# Side-chain swaps in a minibinder against redox-active disulfide protein 1

The target was redox-active disulfide protein 1 from the Methanomada group.

Target sequence: MVKVEVFTSPMCPHCPAAKRVVEEVAKEMPIEVEYIDVTQNPQKAMEYGIMAVPTIVIDGEIEFIGAPTKEALIEAIKKRL

Starting binder sequence: SSEEEERFEAAVLAIILLYARVEREGPGDKERVREIVEGALRIMDEMKRENPEYFEADEDDEEARKRAEAYRSSYEAAKKYAEEIYKILNQ

Co-folded model of the target and the binder:
């Protein structure tokens, strides 16, 4: 199952949009979603080289910085299926 | 404004990511690390002073309450990590 990790923070202005897109896609595709608050897990953010939120990591690789469109996220997931 | 929000977010992230690097790899150039932390804290404090509505909310406005909690928690987390950096620098 494709794993989608969404790096967020509490005051992130674009994170609500990213969450909506990811949740919409999760209704249509078999993905595992994890939200990671960088203020509570700085070491994981460093490990991936996260420099901004939201950042979307798919199967361990950074695919989007910022909120993607639904179509772009679907296409990135399909490449892993 | 979205520019002020992004500037605040970047300052918080700079401290958080710097803490992770300093903890894992050591501080390196301690003067440079202090400059980064101090600069980021200054940005955060300026944002709070100039935009208190982001950190305060009327009890009746649920959206503003959520925003204020998010800003306060991020501010507090960044200050906590800055203190941890200073502890490392003073060893």
């Amino acid at each position: 199952m494709v794993k989608v990790e969404v790096f967020t923070s509490p005051m992130c202005p674009h994170c609500p949009a990213a969450k909506r897109v990811v949740e919409e896609v999760a209704k249509e595709m078999p993905i595992e979603v994890e939200y990671i608050d960088v203020t509570q897990n700085p070491q994981k953010a460093m490990e991936y080289g996260i420099m901004a939120v939201p950042t979307i990591v798919i199967d361990g690789e950074i695919e989007f910085i910022g909120a993607p469109t639904k179509e772009a996220l679907i296409e990135a997931i399909k490449k892993r299926l | 404004s979205s520019e002020e929000e992004e500037r605040f977010e970047a300052a918080v992230l700079a401290i958080i990511l710097l803490y992770a690097r300093v903890e894992r790899e050591g501080p390196g150039d301690k003067e440079r690390v202090r400059e980064i932390v101090e600069g980021a804290l200054r940005i955060m404090d300026e944002m709070k002073r100039e935009n208190p509505e982001y950190f305060e909310a009327d009890e009746d406005d649920e959206e503003a309450r959520k925003r204020a909690e998010a800003y306060r928690s991020s501010y507090e987390a960044a200050k906590k990590y800055a203190e941890e950096i200073y502890k490392i620098l003073n060893q």

Every structure and outcome described here reflects a computed view of the interface, and none was measured in a laboratory.

## Design 1: Tyr81→Gln

The swap Tyr81→Gln, in the binder's third helix, was predicted to make its hold on the target far looser. Tyr81 had formed a hydrogen bond to the backbone of target Thr39 and rested against target Pro42. With glutamine, the binder could not be placed reliably on the target.

Glutamine can also form hydrogen bonds, but it is shorter and lacks the flat aromatic face that suits a proline ring. Tyrosine probably supplied both reach and shape. The starting binder remained the parent sequence, the best so far and the basis for the next swap.

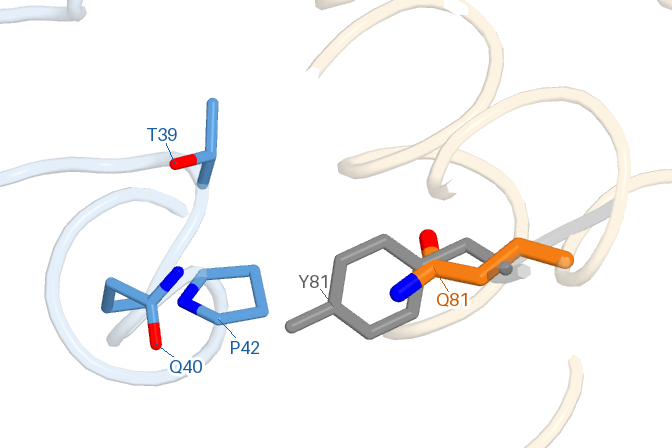
Tyr81→Gln, with the old side chain in gray, the new one in orange, and target Thr39, Gln40 and Pro42 in blue. In every panel, a dashed line is a polar contact in that particular model; a bond that most other predictions lack is treated as absent in the text.

## Design 2: Ala20→Pro

The computed outcome of Ala20→Pro, in the binder's first helix, was no real change in binding. Proline touched the same target residues as alanine: Pro42, Gln43 and Met46. Elsewhere, binder Glu9, Leu13 and Leu17 lost their respective contacts with target Val53, Ala52 and Ala45.

Proline often bends a helix, which may account for those losses, while its compact nonpolar ring apparently fitted the local space. The swap was not kept.

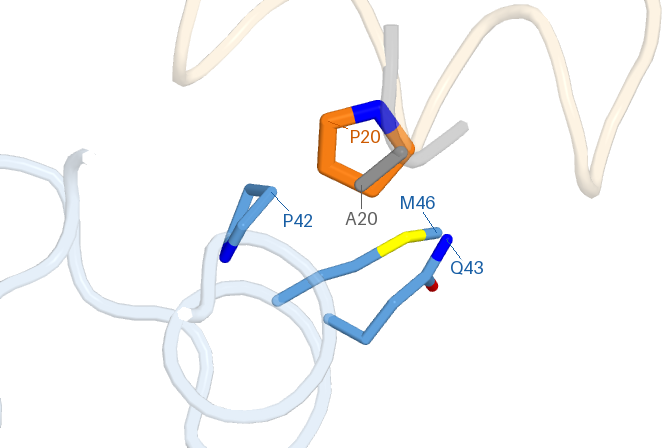
Ala20→Pro beside target Pro42, Gln43 and Met46.

## Design 3: Leu13→Asp

Leu13→Asp, also in the first helix, was expected to weaken the complex greatly. Leucine had lain against target Ala52, whereas the aspartate variant gave no dependable arrangement of the two proteins.

A carboxylate is costly to remove from water, and a nonpolar neighbor such as alanine offers little in return. That cost, along with the lost hydrophobic contact, was the likely explanation. The parent sequence kept Leu13.

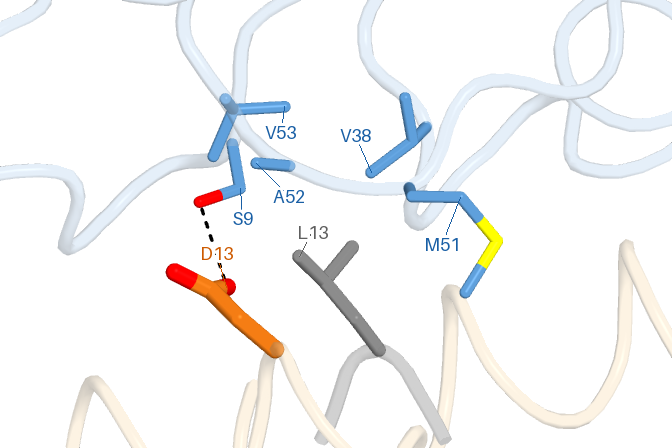
Leu13→Asp with target Ser9, Val38, Met51, Ala52 and Val53.

## Design 4: Glu23→Asp

Glu23→Asp, farther along the first helix, was modelled as neutral for binding. Glutamate had made a hydrogen bond to target Gln43, and aspartate did the same.

Both side chains end in a carboxylate, and the flexible glutamine could presumably accommodate a partner shorter by one carbon. With nothing gained, Glu23 stayed.

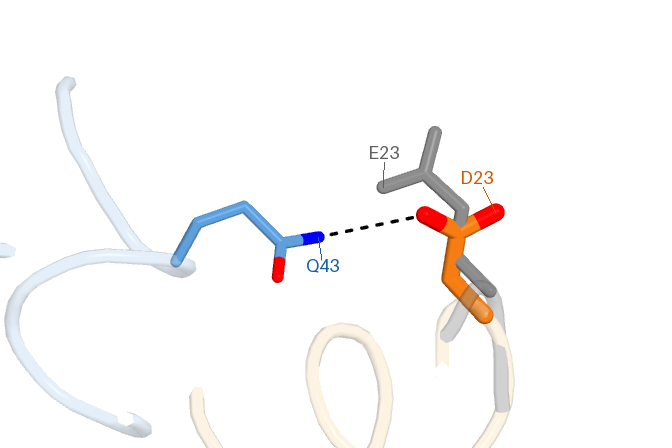
Glu23→Asp next to target Gln43.

## Design 5: Ala70→Met

Taken alone, Ala70→Met in the third helix gave a variant predicted to bind less tightly than the parent sequence. Alanine had sat against target Pro10 and Met11. After the swap, the binder's position on the target became uncertain.

Methionine preserved the nonpolar character of the site, so size was the more plausible problem: a long side chain may have crowded a place where a methyl group already reached the target. The swap was discarded.

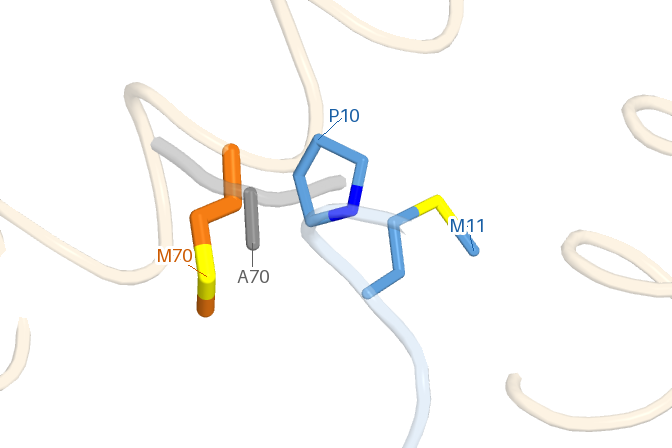
Ala70→Met near target Pro10 and Met11.

## Design 6: Arg21→Lys

With Arg21→Lys in the first helix, the binder's predicted hold was neither tighter nor looser. Arginine and lysine each leaned on target Met46.

Both carry a positive charge at the end of a hydrocarbon stem, and that shared stem probably served the methionine equally well. The parent sequence retained arginine.

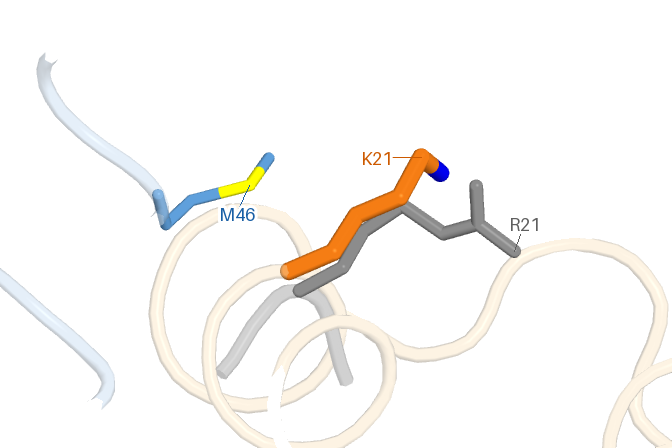
Arg21→Lys alongside target Met46.

## Design 7: Glu25→Lys

The modelled result of Glu25→Lys, near the end of the first helix, was essentially unchanged binding. Glutamate had only grazed target Met46, and lysine made no consistent contact with the target.

That even a charge reversal mattered so little suggested that this position lay outside the working interface. The swap was not carried forward.

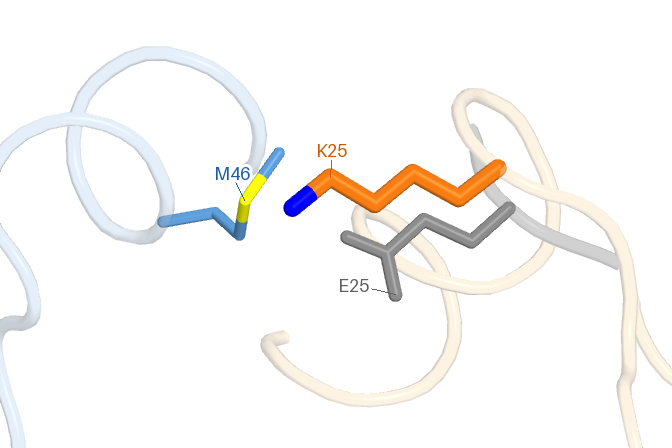
Glu25→Lys shown with target Met46.

## Design 8: Ala20→Glu

Ala20→Glu, in the first helix, was expected to leave the complex much weaker. Alanine had nestled among target Pro42, Gln43 and Met46, but no trustworthy bound structure emerged with glutamate.

Unlike the tolerated proline, glutamate is both extended and charged. Either property could have been troublesome between a proline and a methionine on the target, and this design did not separate the two. Ala20 was retained.

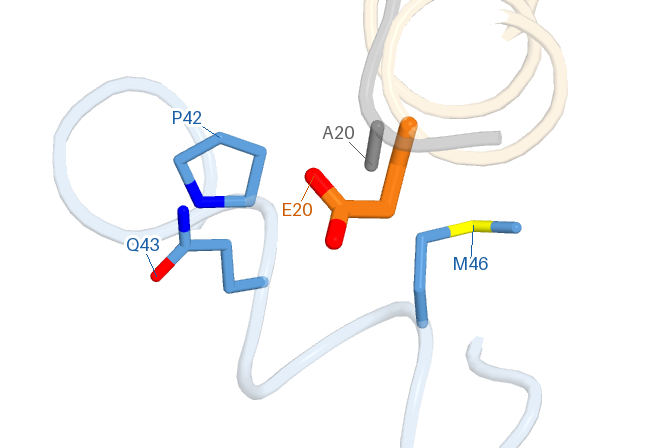
Ala20→Glu with target Pro42, Gln43 and Met46.

## Design 9: Ala20→Phe

Ala20→Phe was computed to be strongly unfavorable for binding. Alanine's contacts with target Pro42, Gln43 and Met46 gave way to a complex too uncertain to interpret.

Phenylalanine is uncharged and often pairs well with proline and methionine. Read together with the glutamate and proline designs, its result therefore pointed to a shortage of room at this spot on the first helix. The parent sequence was unchanged.

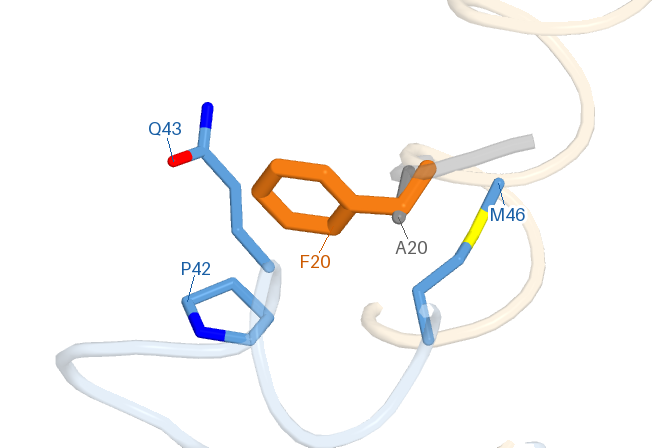
Ala20→Phe near target Pro42, Gln43 and Met46.

## Design 10: Asp45→Glu

On its own, Asp45→Glu in the binder's second helix gave a variant expected to bind about as tightly as the parent sequence. Neither side chain engaged the target in a sustained way, and the swap preserved the negative charge.

Binder Val12 lost its contact with target Met11, a distant shift with no evident cause or cost. The swap was not adopted.

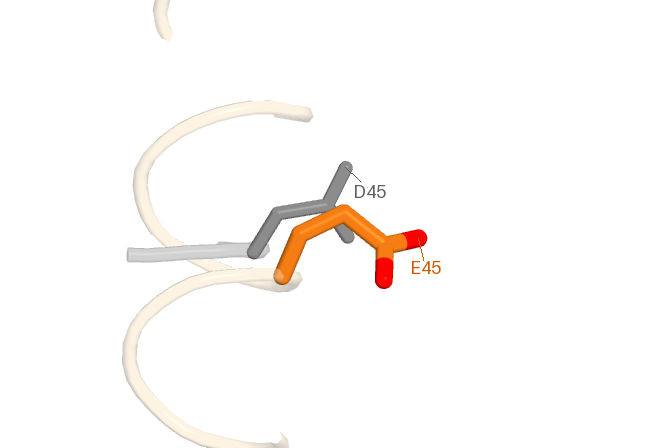
Asp45→Glu on the binder, with no target residue close enough to be drawn.

## Design 11: Ile16→Ala

The swap Ile16→Ala, in the first helix, made the binder's predicted hold far tighter. Isoleucine had pressed against target Thr39 and Pro42, whereas alanine only brushed target Val38 and Pro42. Binder Tyr19 also lost its contact with target Pro42, and binder Arg21 its contact with target Met46.

These losses did not themselves explain the gain. One possibility was that the bulky, β-branched isoleucine had propped the surfaces apart, and that trimming it let the helix settle more comfortably. Alanine also favors helix formation more than isoleucine does. This design became the parent sequence.

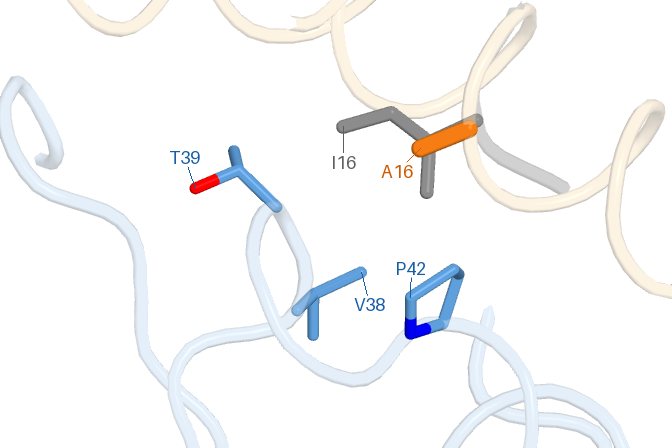
Ile16→Ala beside target Val38, Thr39 and Pro42.

## Design 12: Leu17→Phe

The predicted outcome of Leu17→Phe, next to the new alanine in the first helix, was a loss of binding. In the parent sequence, leucine touched target Val38, Ala45 and Met51. Phenylalanine kept Val38 and Met51 but gave up Ala45.

Binder Ala16 gained a firmer contact with target Pro42, but binder Glu9, Leu13 and Arg24 parted from target Val53, Ala52 and Met46, respectively. Losses on both sides of the swap suggested that the rigid ring had shifted the whole helix. Leu17 was kept.

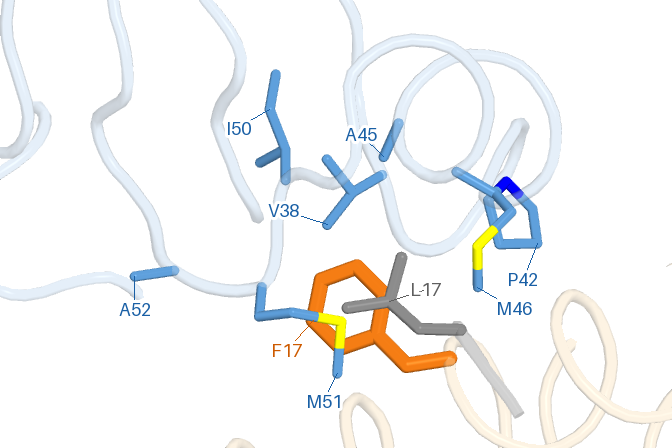
Leu17→Phe with surrounding target residues, including Val38, Ala45 and Met51.

## Design 13: Lys87→Glu

Lys87→Glu, late in the third helix, was expected to leave the strength of the complex about the same. Neither residue had a lasting contact with the target, which probably explained why the reversed charge was tolerated.

The contact between binder Glu9 and target Val53 disappeared without an apparent penalty. Lys87 remained in the parent sequence.

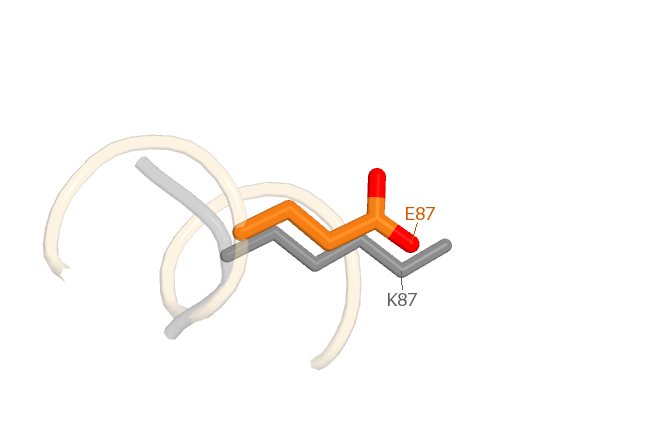
Lys87→Glu on the binder, with no target residue near enough to appear.

## Design 14: Ala20→Tyr

Ala20→Tyr, in the first helix, was predicted to be highly unfavorable for binding. Alanine had still fitted against target Pro42, Gln43 and Met46, while the tyrosine variant had no well-defined placement on the target.

Tyrosine's hydroxyl could in principle hydrogen-bond to a glutamine, but its ring is as large as phenylalanine's. The apparent size limit thus persisted even with alanine at binder position 16, one helical turn away. The swap was rejected.

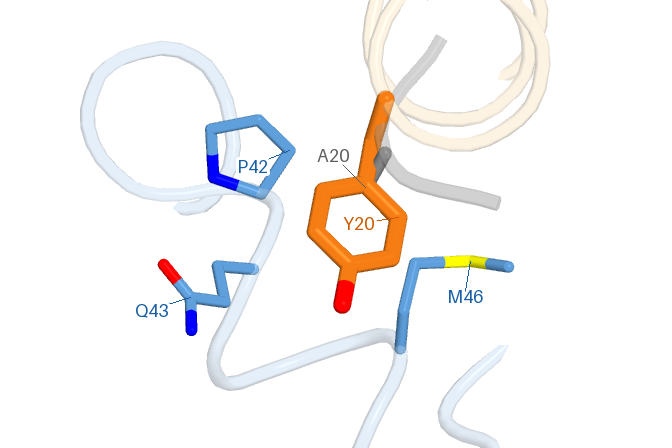
Ala20→Tyr alongside target Pro42, Gln43 and Met46.

## Design 15: Ser74→Gly

Taken by itself, Ser74→Gly in the third helix gave a variant predicted to bind more tightly than the parent sequence. Serine had rested on target Met11. Glycine made only glancing contact with target Pro10 and Met11, and the neighboring binder residue, Ser73, now reached Pro10.

Glycine usually destabilizes a helix, so something presumably outweighed that cost. Removing a polar side chain may have let the backbone approach this nonpolar target loop more closely. This design, which also carried Ala16, became the parent sequence.

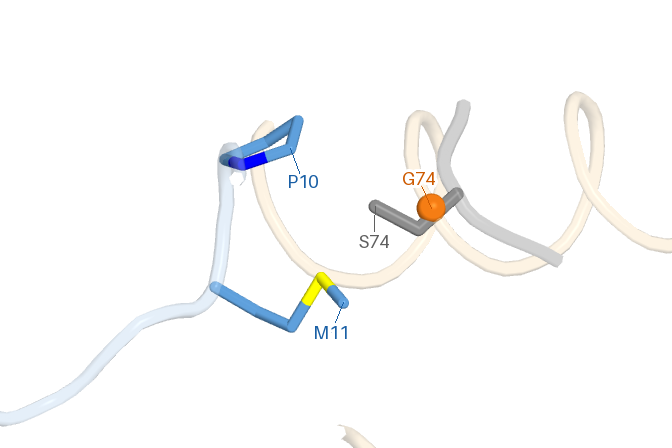
Ser74→Gly next to target Pro10 and Met11.

## Design 16: Phe8→Leu

The swap Phe8→Leu, early in the first helix, loosened the binder's modelled hold. Leucine still touched target Met11, as phenylalanine had. However, binder Ala70 lost its contact with Met11, and binder Ser73 lost its contact with target Pro10.

Aromatic rings interact favorably with methionine sulfur, and the broad ring may also have helped seat this target loop against the binder's third helix. Phe8 was retained.

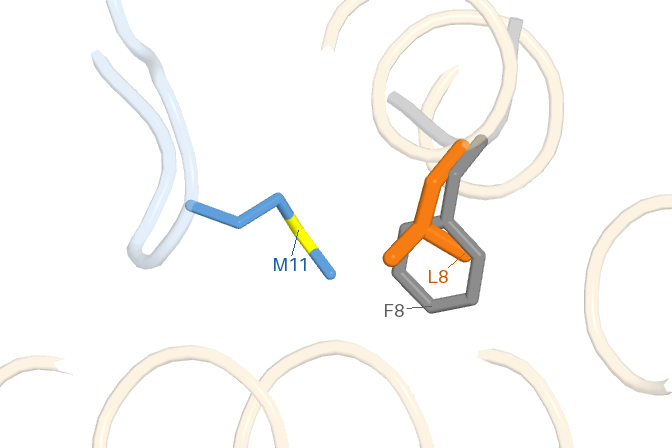
Phe8→Leu beside target Met11.

## What this target wants from a binder

The best design carried Ile16→Ala and Ser74→Gly. It was predicted to bind far better than the starting binder, and its interface was modelled with confidence.

Final binder sequence: SSEEEERFEAAVLAIALLYARVEREGPGDKERVREIVEGALRIMDEMKRENPEYFEADEDDEEARKRAEAYRSGYEAAKKYAEEIYKILNQ

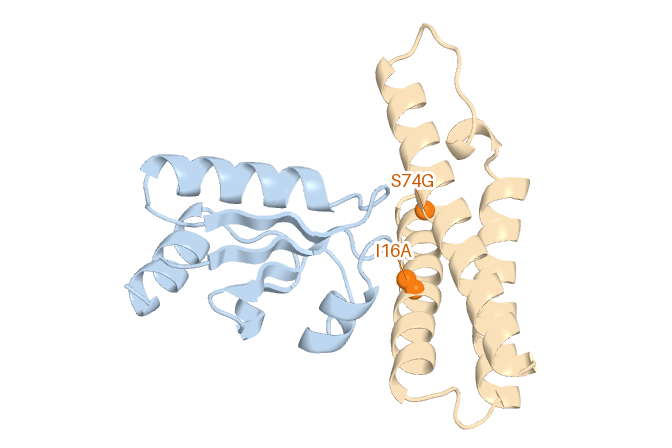
The whole final complex, with the target in pale blue, the binder in pale orange, and the Ile16→Ala and Ser74→Gly sites as orange spheres.

The predictions favored a largely nonpolar cradle for target Pro10 and Met11. Binder Phe8, Val12, Ala70 and Tyr71 gathered around the methionine, while Ala70 and Ser73 met the proline. Binder Glu9 added a hydrogen bond to target Ser9 and touched target Met11, Cys12 and Val53. Here the binder fared better with an aromatic ring than with leucine at position 8, with alanine than with methionine at 70, and with glycine than with serine at 74.

Along the first helix, the predictions favored leucines interspersed with small residues. Binder Leu13 met target Val38, Ala52 and Val53, and binder Leu17 met target Ala45 and Met51. Binder positions 16 and 20 called for compact side chains, and alanine suited both. On the third helix, tyrosine was preferred at position 81, where it lay against target Thr39 and Pro42 and hydrogen-bonded to the Thr39 backbone.

The edges were more permissive. Either acidic residue at binder position 23 could pair with target Gln43, close to where binder Arg24 met target Met46, and the swaps at binder positions 21, 25, 45 and 87 made little difference.

The predictions argued against aspartate at binder position 13, isoleucine at 16, phenylalanine at 17, long or bulky side chains at 20 and 70, and glutamine at 81. Both gains in predicted binding came from making a side chain smaller while the neighboring leucines and aromatic residues stayed in place.